Q: The target is inositol-phosphate phosphatase, and the binder is an 88-residue minibinder.
Target sequence: MLRVAMSHPDYTTPEQKRALLGLAEPGVEARPCGSAGLEYLAVARGDLDAVAFSWELAWDHAAGLLLVTEAGGAHLTVAGEPFRITGPNVLPFTAARDEATARRIRELLT
Starting design: SRESLKERLREMLDEGPDDEKAVLKSVLRQLKRIAKRLPKEEDEDDFDRLFAKLEKDLDDSDDDDGDIDKIVDVIARFLQAVLKKIKS

The predicted pose of the binder on its target:
């Protein structure tokens, strides 16, 4: 069971919404993001497997991404690139507790 | 390490300096939320107080020289403390 916090569909483009629907799979429990920083903390702690976000405001993500990567995690956009703080990125992106999980979530989003 | 974290934070700030004060305020707000969710250790820095002071200093300052290094150091110290708690 992969537990994922995701961007709320009401705030996504049609393309991003379609990508996020890829998380509607058996073995994936997806929920709307509450607070980005707290979701990143949960990933870093192993209480959450990944996030899947569709916005770029750099400093919403900077500290969280550092926590995740320093804890052994990884991040990827759907284009297969690391998320770039300065942008632009092909959204959504995932940040996950480890690289294998990040690759799996990216597969679901594409 | 703290020095590696500080370097990465400085690089991020250098690449997007236009709203540096607003950026740091947003980061501090998120770190405060994280701090409230973690148990406080007896010998730990009082990060709630440190963050409140840094936010006040950002509100009172018309420039960002000198104080950026202090803010980056406090952020890196906090991130190190969080990582230590979650890895133990």
């Amino acid at each position: 069971m992969l537990r994922v916090a995701m961007s709320h569909p009401d705030y996504t483009t049609p393309e991003q919404k379609r990508a996020l629907l890829g998380l509607a799979e058996p073995g994936v429990e997806a929920r709307p993001c509450g607070s980005a920083g707290l979701e990143y903390l949960a990933v870093a702690r192993g209480d959450l497997d990944a996030v899947a976000f569709s916005w770029e405001l750099a400093w919403d993500h900077a500290a969280g991404l550092l926590l995740v990567t320093e804890a052994g995690g990884a991040h990827l956009t759907v284009a297969g690139e690391p998320f770039r703080i300065t942008g632009p990125n092909v959204l959504p992106f995932t940040a996950a507790r480890d690289e294998a999980t990040a690759r799996r979530i990216r597969e679901l989003l594409t | 390490s703290r020095e590696s974290l500080k370097e990465r934070l400085r690089e991020m700030l250098d690449e997007g300096p236009d709203d540096e004060k607003a950026v740091l305020k947003s980061v501090l707000r998120q770190l405060k939320r994280i701090a409230k969710r973690l148990p406080k250790e007896e010998d730990e820095d009082d990060f709630d107080r440190l963050f409140a002071k840094l936010e006040k200093d950002l509100d009172d300052s018309d420039d960002d020289d000198g104080d950026i290094d202090k803010i980056v150091d406090v952020i890196a110290r906090f991130l190190q403390a969080v990582l230590k708690k979650i890895k133990s």
Every structure and every effect on binding discussed here is computed, read from a structure prediction model's view of the interface, and none is measured. The first trial makes two substitutions, M12Q in helix 1 and V82I in helix 4. How do they fare?

A: Together they bring a large predicted loss, so the starting design stays the current lead. M12 packs against the target's A62 and L66; Q12 leaves both and rests on the target's I85 instead. I82 keeps V82's contact with the target's L67. The pose also shifts, and the binder's R8 loses its packing on L66. A likely reason is that polar glutamine suits this greasy patch less well than methionine, though the pair is not separated.

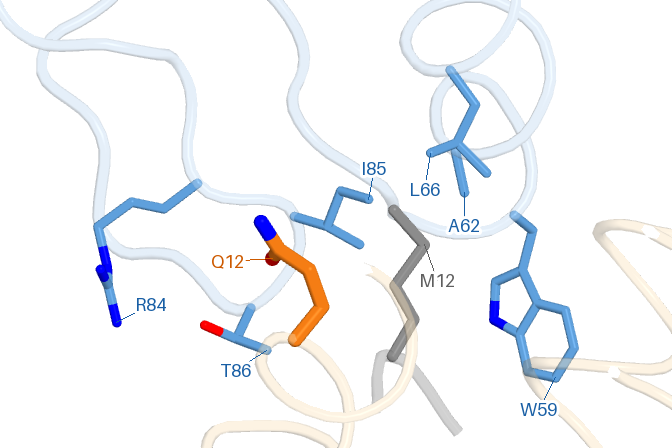
M12Q beside the target's A62, L66 and I85, with the old side chain in gray, the new one in orange and the target's residues in blue. Dashes in these pictures mark polar contacts in a single prediction; the text goes by what most predictions agree on, which may be fewer bonds.

Q: The next trial replaces two charged residues of helix 1, with R8L and E15Y. What happens?

A: Predicted affinity is far lower, and neither substitution is kept. R8 packs on the target's L66 and forms a salt bridge with its E70. L8 keeps the packing but cannot keep the salt bridge. Y15 still touches the target's T86, as E15 does. The lost charge pairing is the clearest candidate for the damage, but E15Y may contribute.

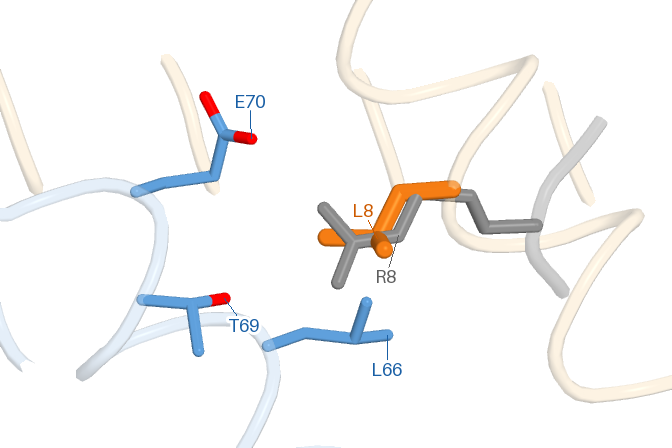
R8L beside the target's L66, T69 and E70.

Q: What if R8 becomes histidine, while R37 in helix 2 becomes tyrosine: R8H with R37Y?

A: This pair is predicted to be harmful, and the current lead is unchanged. H8 holds on to L66 but loses the salt bridge with E70. Y37 packs on the target's L38, as R37 does, and adds L41, while the binder's Q30 gains a side-chain H-bond to the backbone of W59. These gains do not make up the difference. One inference is that histidine, less reliably charged than arginine, is a weaker partner for acidic E70.

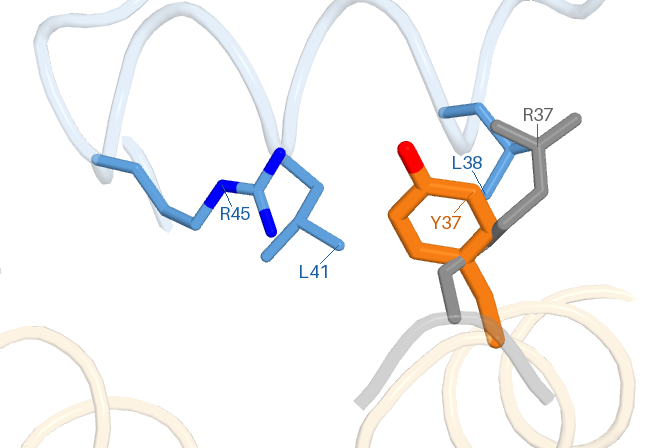
R37Y beside the target's L38, L41 and R45.

Q: A trial at E15 in helix 1 and F47 in helix 3 makes the substitutions E15Q and F47L. Does the binder accept them?

A: No, the pair is predicted to be strongly damaging and is dropped. E15 packs on the target's T86, whereas F47 has no lasting contact with the target. The model gives no trustworthy pose for the variant, so there are no new contacts to compare, and the cause stays open.

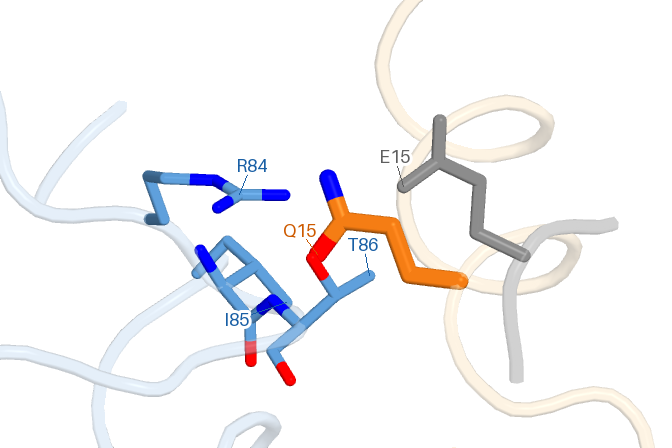
E15Q, laid onto the earlier design's pose, near the target's R84, I85 and T86.

Q: Four substitutions come next: V23L, S26A and Q30T in helix 2, and D67T in helix 4. What is their combined effect?

A: A predicted loss, so all four are set aside. L23 keeps V23's contact with the target's W59 and adds A58. A26 packs on W59, which S26 only grazes, and T30 settles on A63 where Q30 has just fleeting contacts. A22 gains W59, but I34 loses G37. Residue 67 has no steady contact before or after. The contacts mostly improve, so they do not explain the result.

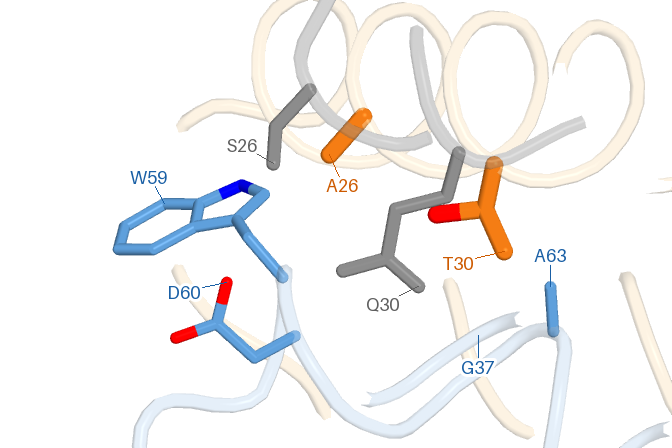
Q30T and S26A beside the target's G37, W59, D60 and A63.

Q: Position 30 is tried again with a large aromatic, Q30F, alongside L38V in the loop after helix 2. Is that better?

A: Predicted affinity is lower, and the current lead stands. F30 packs on the target's G37, A63 and G64, a firmer hold than Q30 has, and V38 still reaches the target's L41. Elsewhere, L5 gains L66 while M12 loses it. Phenylalanine's bulk may be awkward beside such small residues, but the contacts alone don't show this, and L38V could share the blame.

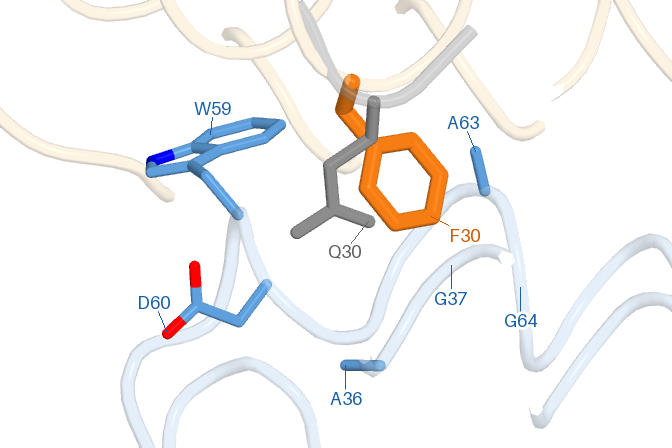
Q30F beside the target's G37, W59, A63 and G64.

Q: Now S26G in helix 2 is paired with K87L near the end of helix 4. How does this trial turn out?

A: The pair is predicted to be advantageous, and both substitutions carry forward in a new current lead. G26 still only brushes W59. K87 barely meets E70, while L87 packs on the target's A71. P17 gains T86, and L83 gives up A71. An apolar leucine next to an alanine is a plausible source of the gain, though S26G's share is unknown.

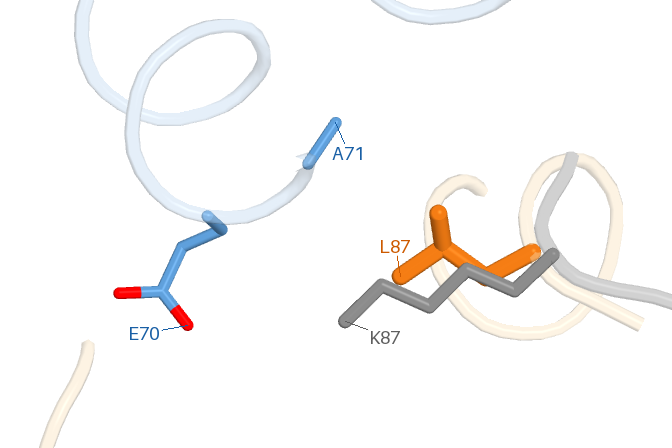
K87L beside the target's E70 and A71.

Q: On that lead, what does L31Y do by itself in helix 2?

A: It brings a large predicted loss and is not kept. L31 barely meets the target's A63, while Y31 packs on it and makes a side-chain H-bond to its backbone. Q30 also gains an H-bond to the backbone of D60. P17 trades T86 for A58, and L83 trades L67 for A71. On contacts alone this looks like an improvement, so the loss goes unexplained.

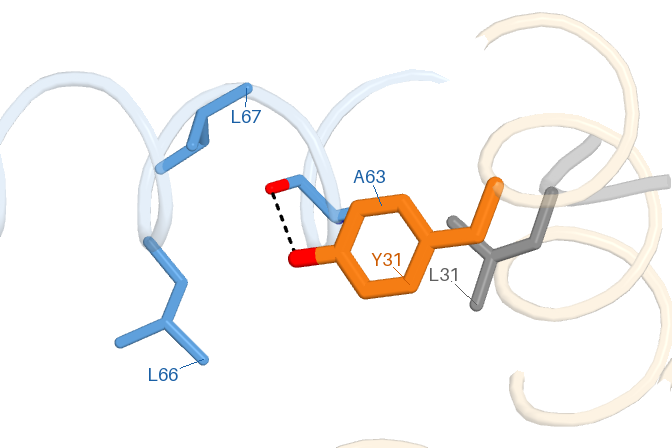
L31Y beside the target's A63, L66 and L67.

Q: Two apolar side chains are replaced next, with L13Q in helix 1 and I86G in helix 4. What is the verdict?

A: Predicted affinity is much lower, and the lead does not change. L13 packs on the target's I85, and I86 packs on the target's A44 and R45. No reliable pose emerges for the variant. Glutamine is polar and glycine has no side chain to pack, so lost greasy contact is a reasonable inference.

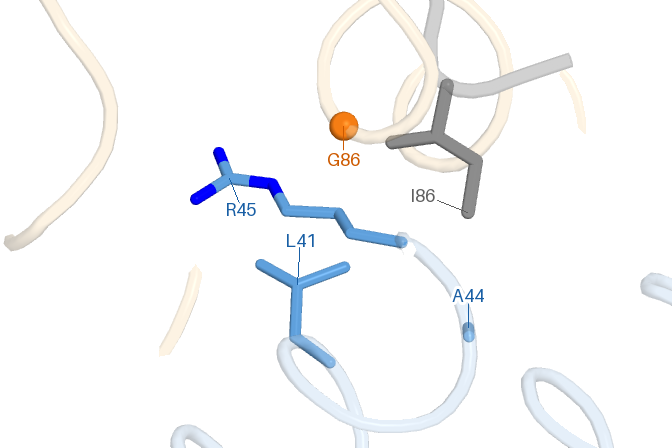
I86G beside the target's L41, A44 and R45.

Q: L31Y returns in company, with Q30T and R37H in helix 2 and L87R in helix 4. Does the setting matter?

A: It appears to: this set gives a predicted gain, and all four substitutions join the current lead. T30 packs on A63, and Y31 again packs there and bonds to its backbone. H37 keeps R37's contact with L38. R87 swaps L87's packing on A71 for a side-chain H-bond to the backbone of E70. V27 gains A62 and A63, and L83 gains A71, while R8 loses L66 and T69 and P17 loses T86. Perhaps the smaller threonine leaves room for the tyrosine, but no single substitution can be credited.

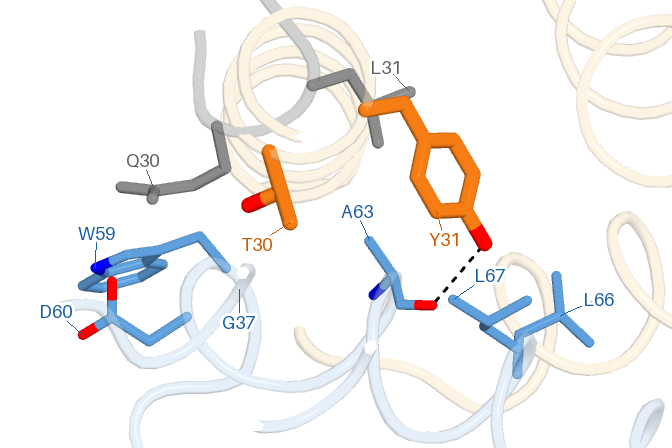
Q30T and L31Y beside the target's G37, W59, D60 and A63.

Q: With T30 in place, what does T30W do alone?

A: It is predicted to be very harmful, so T30 stays. W30 reaches G37, A63, G64 and L67 and makes a side-chain H-bond to the backbone of G37. Yet Y31 loses both its packing and its H-bond at A63, and V27 leaves A62. R8 regains L66, V82 gains L67, and the backbone of E15 bonds to T86. The likeliest reading is that the bulky tryptophan displaces its neighbors' contacts.

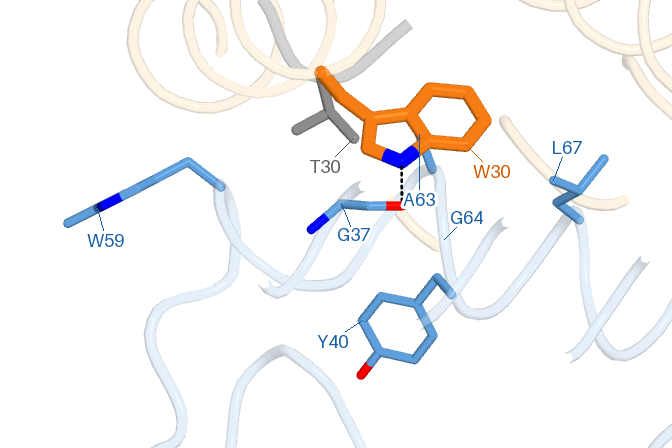
T30W beside the target's G37, A63, G64 and L67.

Q: Next come Y31R in helix 2 and L79F in helix 4. What do they do?

A: They bring a predicted loss, and the lead keeps Y31 and L79. R31 has no steady contact, so the packing and H-bond at A63 vanish. F79 holds L66 and L67, as L79 does, and adds A63. Near E70, S4 and the backbone of S1 gain H-bonds while R87 loses its own; L5 gains L66 and I34 loses G37. Charged arginine probably suits the spot by A63 poorly, though L79F is not cleared.

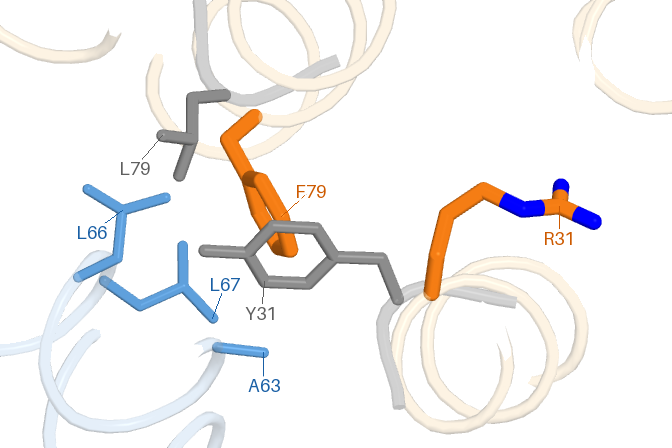
L79F and Y31R beside the target's A63, L66 and L67.

Q: A broader trial combines M12G in helix 1, V23M and G26A in helix 2, and L79A in helix 4. How does it fare?

A: Predicted affinity falls sharply, and none of the four is kept. In the lead, M12 packs on A62 and I85, and L79 on L66 and L67, while V23 and G26 make only light contact around W59. The variant has no dependable pose. M12G and L79A both strip away apolar bulk, which may be the cause, but the four are not separated.

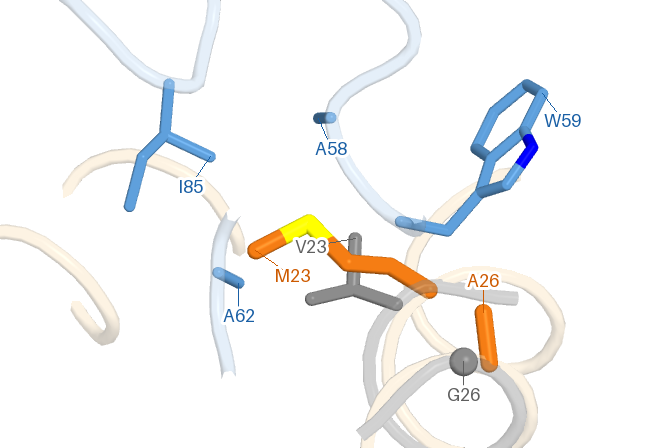
V23M and G26A beside the target's A58, W59, A62 and I85.

Q: And V23L on its own, in helix 2?

A: It is predicted to be helpful, and L23 enters the current lead. V23 only skims A58, W59 and A62, whereas L23 packs firmly on A58. That comes despite M12 losing I85, V27 losing A62 and R87 losing its H-bond to E70's backbone. Leucine's larger apolar side chain probably fills this spot better. The same substitution sat in an earlier losing set, with other companions and on a different lead.

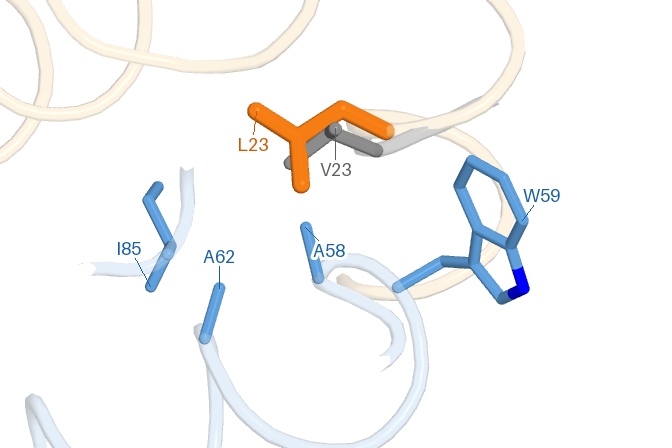
V23L beside the target's A58, W59, A62 and I85.

Q: What follows from M12H in helix 1, A22S and L23I in helix 2, and L83S in helix 4, all together?

A: A large predicted loss, leaving the lead as it is. M12 packs on A62, L23 on A58, and L83 on E70 and A71, while A22 scarcely meets W59. The model offers no pose worth reading for the variant. Histidine and serine are more polar than the residues they replace, a likely handicap here, but the blame cannot be divided.

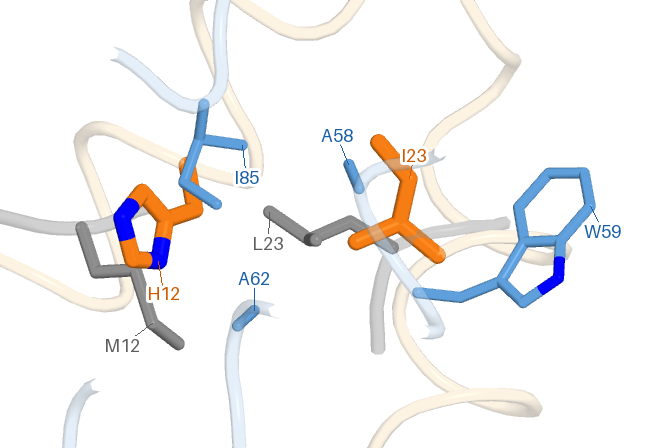
M12H and L23I beside the target's A58, W59, A62 and I85.

Q: Another set of four has P17M in the loop after helix 1, L23A in helix 2, and L79R and L83M in helix 4. What is its effect?

A: It is predicted to be severely damaging, and the lead keeps its own residues. P17 and L23 both pack on A58, L79 on L66 and L67, and L83 on E70 and A71. Again no usable pose is returned. Putting a charged arginine against two leucines is the most obvious liability, though not an isolated one.

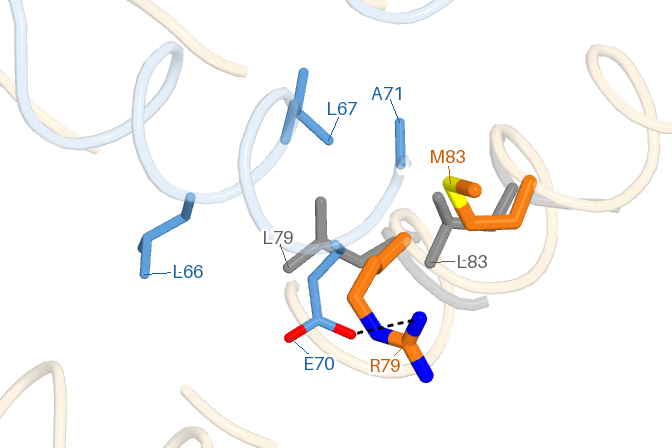
L83M and L79R beside the target's L66, L67, E70 and A71.

Q: Which design is best overall, and how does it differ from the start?

A: It is the lead set by V23L, which carries V23L, S26G, Q30T, L31Y, R37H and K87R. Its predicted affinity is far higher than the starting design's, and its modelled interface is confident.
Final design: SRESLKERLREMLDEGPDDEKALLKGVLRTYKRIAKHLPKEEDEDDFDRLFAKLEKDLDDSDDDDGDIDKIVDVIARFLQAVLKKIRS

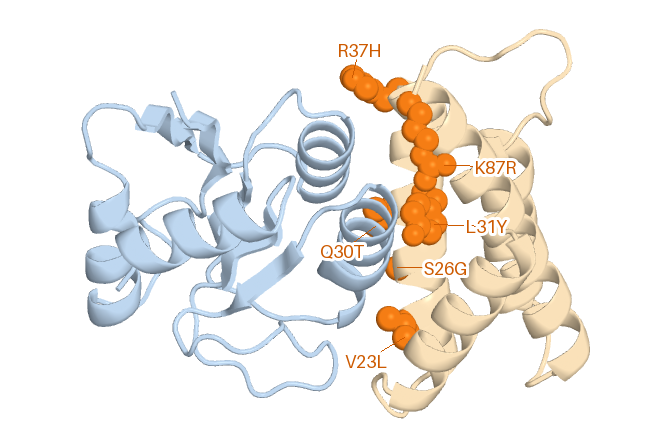
The whole final complex, with the target in pale blue, the binder in pale orange and the side chains that differ from the start as orange spheres.

Q: What, then, does this target want from a binder?

A: The predictions favor apolar side chains over its greasy surface: M12 on A62, L79 on L66 and L67, L83 by A71, and I86 by A44 and R45. Every replacement tried at these four positions falls in a losing set, so keeping them is the safer choice, though none was tested alone. They also favor R8, whose positive charge pairs with E70; both replacements lose that salt bridge, again in company.

In helix 2, leucine at 23 has the firmest support, since it gains by itself. Beside A63, the predictions favor a small residue at 30 and warn against tryptophan, which loses alone. Tyrosine at 31 loses alone but belongs to a winning set with T30, H37 and R87, so it is best treated as dependent on its neighbors. Position 87 is more permissive, as both leucine and arginine appear in gains.

What to avoid is polar, charged or stripped-down side chains where the target is greasy, and bulk beside A63 that costs neighbors their contacts. More contacts do not guarantee a better prediction, as L31Y and T30W both show.